A binder to this site on a Sphingomonas helix-turn-helix domain-containing protein must satisfy basic side chains, acidic side chains and exposed hydrophobic ones all at once. Covering a charge costs it water, which a partner must replace, while hydrophobic surface needs a matching shape. All structures and outcomes here are computed, with no affinity measurements behind them.

Target: MPDPITPEEFDALYIARVKALRQLRGMTAGQMSTLLGVPAERYRKYESRTPMPHALMEQFALITGVSVEFLLTGRRVAGKGPYPDVPGPHMIEQWRADRLANGGKSARKHD

Starting antibody Fv: VH: EVQLVESGGGLVKPGGSLKLSCAASGFTFSDYWMSWVRQSPEKRLEWVATISQSGGYTYYPDSVKGRFTISRDNAKNTLYLQMSSLRSDDTAIYYCTRKAIISTPLDYWGQGTILTVSS VL: DIVVTQSPKFMSTSAGDRVSITCKARQDIGDDLNWYQQKPGQSPKLLIYRASNRHTGVPDRFTGSGSGTDFTLTISSVQSEDVADYFCQQDDNFPYTFGAGTKLELK

Predicted structure:
Amino acid sequence: MPDPITPEEFDALYIARVKALRQLRGMTAGQMSTLLGVPAERYRKYESRTPMPHALMEQFALITGVSVEFLLTGRRVAGKGPYPDVPGPHMIEQWRADRLANGGKSARKHD
Amino acid sequence: EVQLVESGGGLVKPGGSLKLSCAASGFTFSDYWMSWVRQSPEKRLEWVATISQSGGYTYYPDSVKGRFTISRDNAKNTLYLQMSSLRSDDTAIYYCTRKAIISTPLDYWGQGTILTVSS
Amino acid sequence: DIVVTQSPKFMSTSAGDRVSITCKARQDIGDDLNWYQQKPGQSPKLLIYRASNRHTGVPDRFTGSGSGTDFTLTISSVQSEDVADYFCQQDDNFPYTFGAGTKLELK
């Protein structure tokens, strides 16, 4: 069995999932930030390096058409689909492999 | 080692159709979004299609929307581009590309396959 | 569509020189700007992603900078193997768009 997802890895996947969900809906970052009621500059950090705070999760999930649980975890539960094709824990082995090939330094900074 | 190998290019008359293939190896193909990017004889790069991991989401620019269809077969590790109603300005090298993580850059490119559309 | 405008179109320089290529987005794209290098006869290769991050194996002389609308690729000391076309590309939203390219040559 693979090692458990670390808190840092959880946050990295969550940050990537926030960006992917916005893009999948065809929305600009400016449109999303307006709907969430936050400055666009702050919202862009939620897509790059800062986990979007829990207080915004209900509205974000509503806008993007997913459950809060899926937004937070990315977990695909049998019989509960369909799920959008966005980053989630199922990609963790490929993510770890790419990180080791890059010397463990590259993409973690934007997470 | 990540490898992307395109095939299926050729010479086609205007109005014709052609299907490109891209064989992928060295990574878990079904975990990645995949894209096609073309390069004109003037060396201009244009994104032409992107497909999600399962194939459930596809995206196209207006220049090819309605004429091109991106698809994938995850059991065969193969990406496809069905092109129809071809025009002379579709003449280009077509590259198969991988997105490392959703909303990230095109981190690996194939060698390309050439499409020529000429009367 | 998010147009990105690249300049200069051509650059002729000497080995060891410092050069800069600019890319301007028509609207704020945060740091969602990538740079690609295409050497003669080859496919494009990722150089810089997310405005400033070097892809694996890219030499330290390549530096990406900028955010929002204005982005720069700098080569601090040009080498002969850097003769190539350089392209910027935004991936903030669909459609993904590329700059027109910059051809770098040595004198």
């Amino acid at each position: 069995m693979p090692d458990p997802i670390t808190p840092e890895e959880f946050d990295a996947l969550y940050i990537a999932r926030v960006k992917a969900l916005r893009q999948l809906r065809g929305m600009t970052a400016g449109q999303m930030s307006t709907l969430l009621g936050v400055p666009a500059e702050r919202y862009r950090k939620y897509e790059s390096r800062t986990p979007m705070p829990h207080a915004l999760m209900e509205q974000f999930a509503l806008i993007t058409g997913v459950s809060v649980e899926f937004l937070l975890t990315g977990r695909r539960v049998a019989g509960k689909g369909p799920y959008p094709d966005v980053p989630g824990p199922h990609m963790i082995e490929q993510w770890r492999a790419d990180r080791l090939a890059n010397g463990g330094k590259s993409a973690r900074k934007h997470d | 080692e990540v490898q992307l190998v395109e095939s299926g290019g050729g010479l086609v008359k205007p109005g014709g159709s052609l299907k490109l293939s891209c064989a992928a190896s060295g990574f878990t193909f079904s975990d990645y979004w995949m894209s096609w990017v073309r390069q004109s004889p003037e060396k201009r790069l244009e994104w032409v299609a992107t497909i999600s991991q399962s194939g459930g989401y596809t995206y196209y620019p207006d220049s090819v929307k309605g004429r091109f269809t991106i698809s994938r077969d995850n059991a065969k590790n193969t990406l496809y581009l069905q092109m129809s109603s071809l025009r002379s300005d579709d003449t280009a090298i077509y590259y198969c590309t991988r997105k490392a993580i959703i909303s990230t850059p095109l981190d690996y490119w194939g060698q390309g396959t050439i499409l020529t559309v000429s009367s | 569509d998010i147009v990105v405008t690249q300049s200069p179109k051509f650059m002729s320089t000497s080995a060891g020189d410092r050069v800069s290529i600019t890319c301007k987005a028509r609207q704020d794209i945060g740091d969602d700007l990538n740079w690609y290098q295409q050497k003669p006869g080859q496919s494009p290769k990722l150089l810089i992603y997310r405005a400033s991050n070097r892809h694996t194996g890219v030499p330290d002389r390549f530096t990406g900078s900028g955010s929002g609308t204005d982005f720069t690729l700098t080569i601090s000391s040009v080498q002969s193997e850097d003769v190539a076309d350089y392209f910027c590309q935004q991936d903030d939203n669909f459609p993904y768009t590329f700059g027109a390219g910059t051809k770098l040559e040595l004198k």

H: and L: mark the heavy and light chains, each numbered sequentially, and unprefixed residues belong to the target. Initially, CDR-H2 surrounds D85 in a target loop, CDR-H3 reaches the helices, and light-chain aspartates face K19, R22 and R44. Each mutant is built on the incumbent, the best design so far, and compared with it.

The first mutant combines H:S52L with L:D92K, and the modelled interaction gets much weaker. H:S52, in CDR-H2, hydrogen-bonds to D85, which leucine's side chain cannot do. L:D92, in CDR-L3, forms salt bridges with R22 and R44, and lysine brings like charge to those arginines. Either edit could be responsible, since the mutant yields no reliable bound structure to inspect.

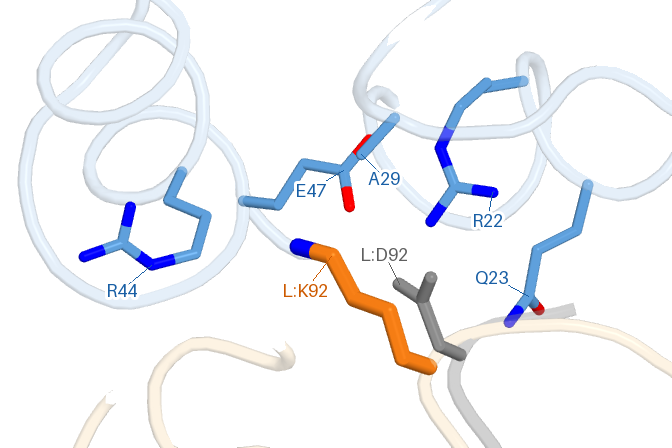
L:D92K beside R22, Q23, R44 and E47, with the old side chain gray, the new one orange and target residues blue. Dashes in these pictures mark polar contacts in a single prediction; the discussion ignores those that don't recur across predictions.

H:Y32Q with L:G30E is predicted to be neutral. In CDR-H1, glutamine gives up the tyrosine's hydrogen bonds to Q94 and D98. In CDR-L1, the new glutamate lies against R44 and pairs with R49, but neighbouring L:D28 loses its salt bridge to R44. Gains and losses may cancel, and the starting design stays.

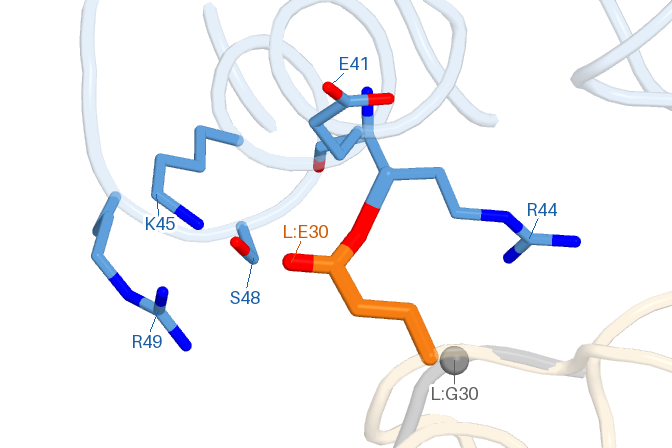
L:G30E with R44, S48 and R49.

H:I102L plus L:T56I is expected to enhance affinity. In CDR-H3, isoleucine meets A20, whereas leucine, branching farther from the backbone, also reaches Q23 and L24. In CDR-L2, a hydrogen bond to N102 gives way to nonpolar contact with A101. Better coverage of helical surface is a plausible explanation, and both edits enter the incumbent.

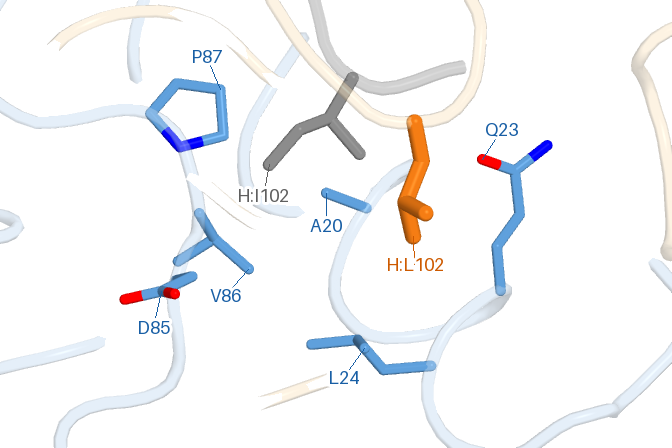
H:I102L with A20, Q23 and L24.

With L:I29L and L:D92E, the modelled interface deteriorates sharply. L:I29 only grazes R44, while L:D92 pairs with both arginines and hydrogen-bonds through its backbone to R22 and Q23. No dependable complex emerges. Glutamate keeps the charge but adds a methylene, so this site may demand exact reach, though a reshaped CDR-L1 could also be the cause.

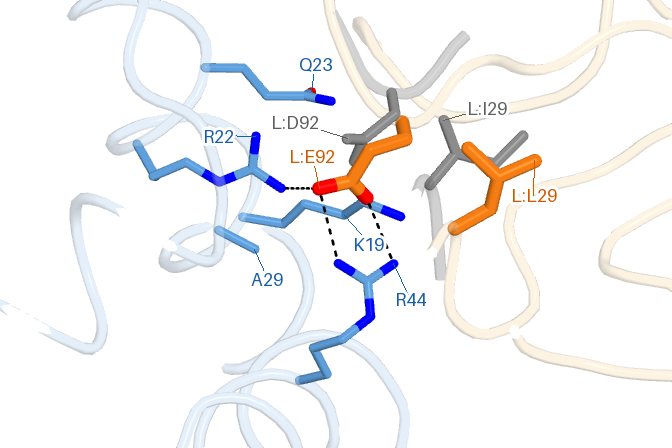
L:D92E and L:I29L near K19, R22, Q23 and R44.

The mutant carrying H:Q53R and L:I56Y is a poorer predicted binder. Arginine turns a marginal CDR-H2 contact into a salt bridge with D85, a hydrogen bond to H90 and contact with M91. Tyrosine rests on N102 instead of A101. However, the binder shifts, and H:L102 leaves Q23 and L24 for L13 and A16. The contacts do not readily explain the result, so an added salt bridge is no guarantee.

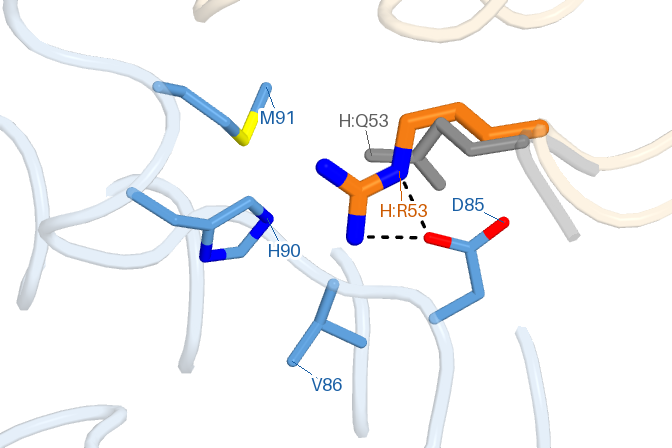
H:Q53R with D85, H90 and M91.

H:S52K together with L:Y49G is predicted to be strongly deleterious. Glycine removes a framework ring that lies against N102 and hydrogen-bonds to its backbone. Lysine complements D85 in charge but is far longer than the serine bonded to it. The model cannot place this mutant with confidence. Both replacements of H:S52 are bulky, suggesting limited room, although neither is tested alone.

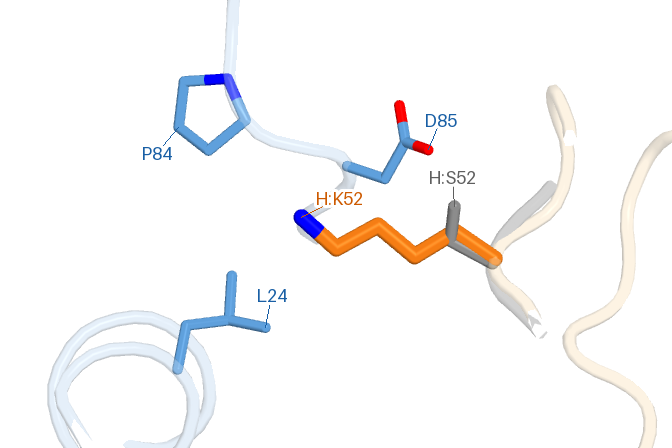
H:S52K near L24, P84 and D85.

Pairing H:S54V with H:G56E is expected to reduce affinity. Valine keeps the backbone hydrogen bond to D85 but lacks serine's bonding hydroxyl. Glutamate adds a backbone bond while placing negative charge beside D85. The binder shifts, and H:W33 loses its packing against that aspartate. Removing a donor and adding repulsion probably make a poor environment for the carboxylate.

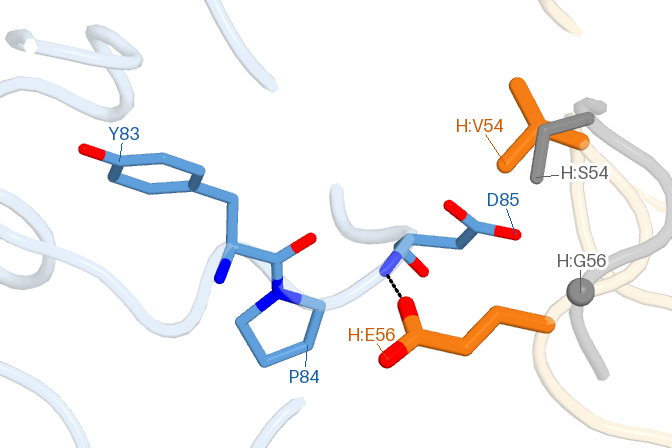
H:G56E and H:S54V beside Y83, P84 and D85.

The next mutant has H:Y57F, H:A100G, L:D31Y and L:D91E, and the modelled interaction gets weaker. Phenylalanine retains L24 but loses the tyrosine's contact with P84. Glycine drops alanine's faint contacts with M91, Q94 and D98, while L:Y31 merely brushes R49. L:E91 preserves the backbone bond to Q23, but H:S103 loses its bond to that residue. Small losses may be accumulating.

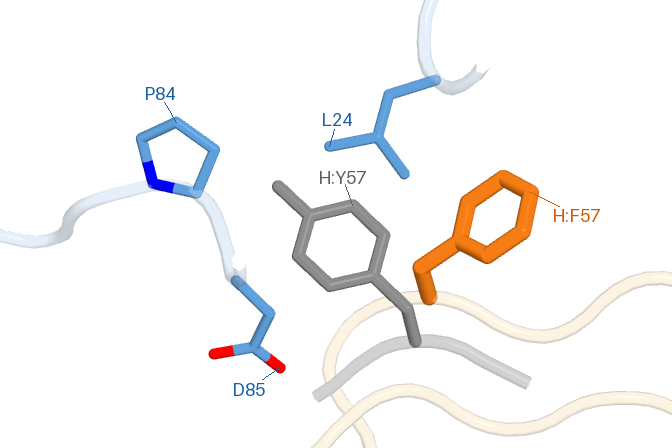
H:Y57F with L24, P84 and D85.

H:D31G and L:I56W make a poorer predicted binder. The CDR-H1 aspartate sits at the fringe of M91 and Q94, so glycine removes little direct contact, though it loses a charge and may loosen the loop. Tryptophan trades A101 for packing and a backbone hydrogen bond at N102, while L:Y49 loses its own packing there. The two rings may compete for that residue.

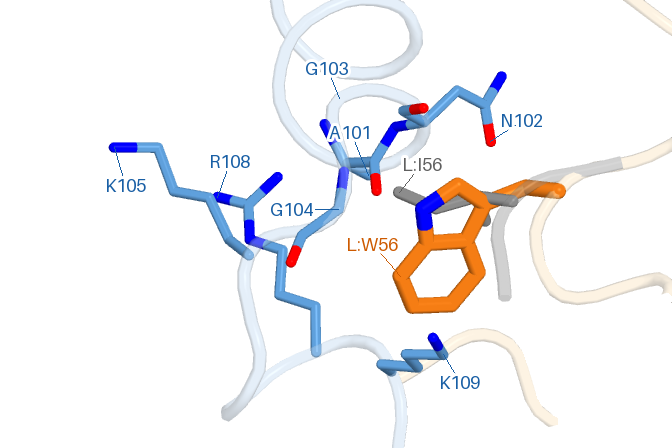
L:I56W near A101, N102 and G103.

Affinity is also expected to fall with H:D31T and L:I56M. Threonine remains as peripheral as aspartate, and flexible methionine spans A101 and N102. Elsewhere, L:Y49 again loses its packing with N102, H:L102 leaves L24, and H:S103 loses its bond to Q23. These indirect losses may matter, as may the charge removed at H:31.

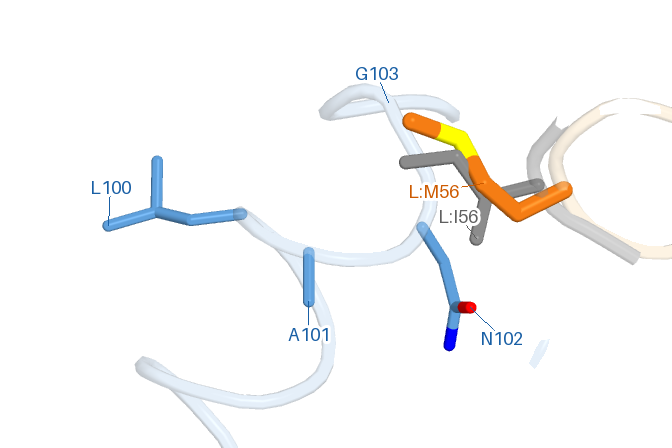
L:I56M with A101 and N102.

For H:Y57W with H:I101Y, the modelled interface deteriorates. Tryptophan keeps P84 and gains D85 but abandons L24. In CDR-H3, tyrosine retains isoleucine's contacts with P87 and M91 and adds A16. Both H:Y57 replacements lose one side of its bridge between L24 and P84, which suggests that tyrosine fits particularly well, although the accompanying edits may contribute.

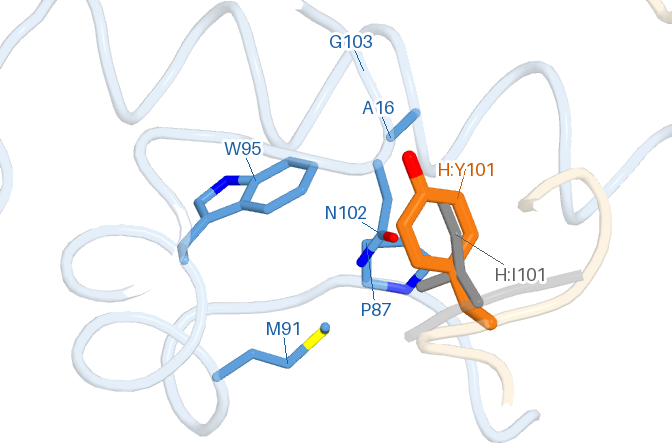
H:I101Y among A16, P87, M91 and W95.

Combining H:Y32F, H:Q53Y, H:G56N and L:I56W gives a better predicted binder. H:Y53 lies across D85, V86 and M91, hydrogen-bonding to D85 through its own backbone and to the backbone of V86. H:F32 keeps Q94 but forfeits the bond to D98, H:N56 only skims D85, and L:W56 rests against N102. The binder shifts, bringing H:T28 into hydrogen-bonding range of Q94 and drawing H:L102 off Q23 and L24.

All four edits are carried forward. H:Y53 offers the most visible gain, perhaps because a rigid ring suits this partly nonpolar patch better than arginine, but its effect is not isolated. L:I56W has now appeared on both sides of the comparison, so its own value is unresolved.

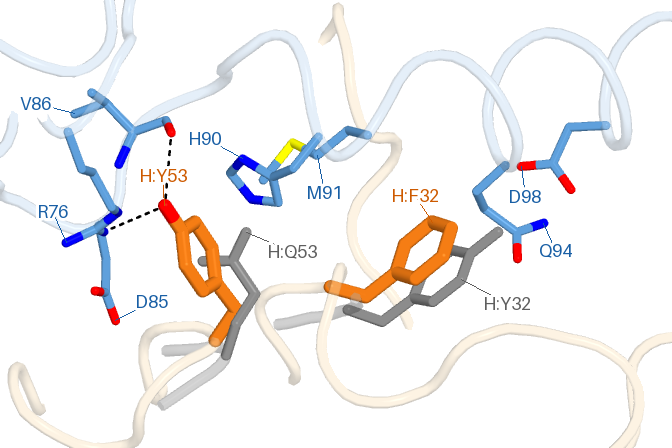
H:Q53Y and H:Y32F with D85, V86, M91, Q94 and D98.

H:D31E plus H:T104D is predicted to be beneficial. Glutamate keeps the charge at H:31 but only lightly touches H90, M91 and Q94, where aspartate lies against M91. In CDR-H3, aspartate replaces a barely engaged threonine and forms a salt bridge with K19. L:D91 also pairs with K19 and the L:I29 backbone bonds to R44, while L:N93 loses its hold on R22 and T28. Better charge pairing around K19 is the likeliest explanation, and the incumbent takes both edits.

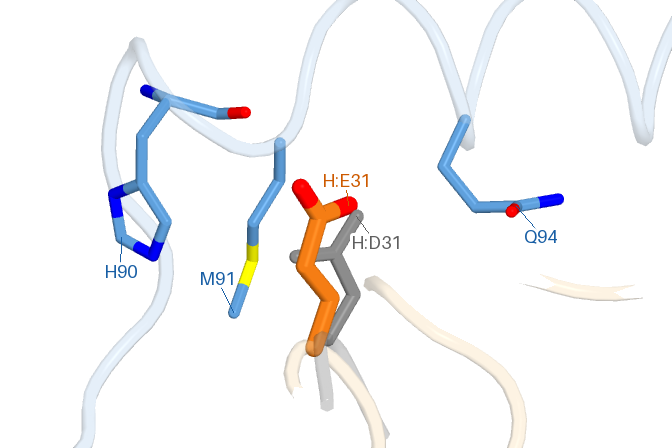
H:D31E near H90, M91 and Q94.

H:E31S with H:L102W is expected to reduce affinity greatly. H:L102 by now nestles among A12, L13, A16, P87 and W95, of which tryptophan retains only L13 and W95. H:I101 also loses W95. The indole is probably too bulky for this hollow. Serine changes little direct contact, but every mutant that removes the acid at H:31 is a poorer predicted binder, so that edit may contribute.

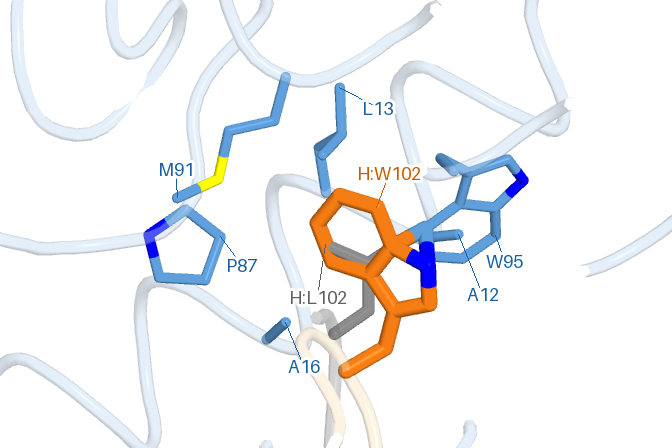
H:L102W among A12, L13, A16, P87 and W95.

L:I29A with L:N93G leaves predicted affinity about where it is. With alanine, the backbone bond to R44 fades, and glycine sheds most of asparagine's slight contacts between R22 and T28. Neither original side chain seems essential here, and the incumbent stays.

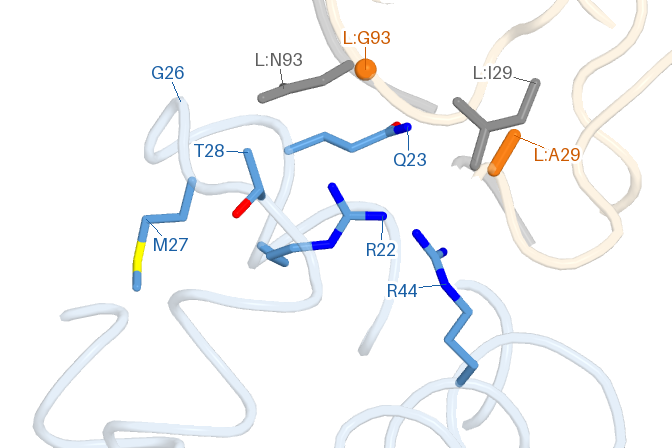
L:N93G and L:I29A near R22, Q23, T28 and R44.

The best design overall is therefore the one completed by H:D31E and H:T104D. It also carries H:Y32F, H:Q53Y, H:G56N, H:I102L and L:T56W, and is a far better predicted binder than the start, with a confidently modelled interface.

Its sequence: VH: EVQLVESGGGLVKPGGSLKLSCAASGFTFSEFWMSWVRQSPEKRLEWVATISYSGNYTYYPDSVKGRFTISRDNAKNTLYLQMSSLRSDDTAIYYCTRKAILSDPLDYWGQGTILTVSS VL: DIVVTQSPKFMSTSAGDRVSITCKARQDIGDDLNWYQQKPGQSPKLLIYRASNRHWGVPDRFTGSGSGTDFTLTISSVQSEDVADYFCQQDDNFPYTFGAGTKLELK

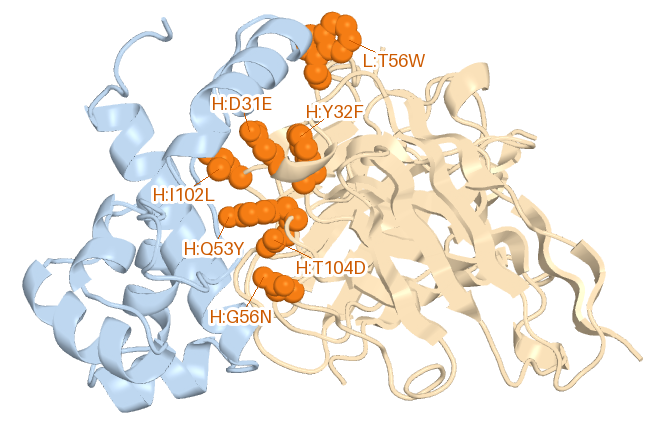
The whole final complex, with the target pale blue, the binder pale orange and side chains that differ from the start as orange spheres.

Because edits always come in groups, the lessons about single positions are inferences. Around D85, the predictions favor small hydroxyl donors at H:52 and H:54, flanked by aromatics: H:W33, H:Y53 reaching V86 and M91, and H:Y57 spanning L24 and P84. The hydrophobic surface around L13, A16, M91 and W95 suits medium aliphatic side chains, as in H:I101 and H:L102. The basic patch of K19, R22 and R44 calls for aspartates at H:104, L:28, L:32, L:91 and especially L:92. H:T28 and H:F32 engage Q94, H:R98 pairs with D98, and an acid at H:31 appears worth keeping.

The predictions argue against bulk at H:52, large rings at H:101 and H:102, an acid beside D85, and lengthening or reversing the charge of L:D92. They favor side chains whose reach fits the site as well as their chemistry does.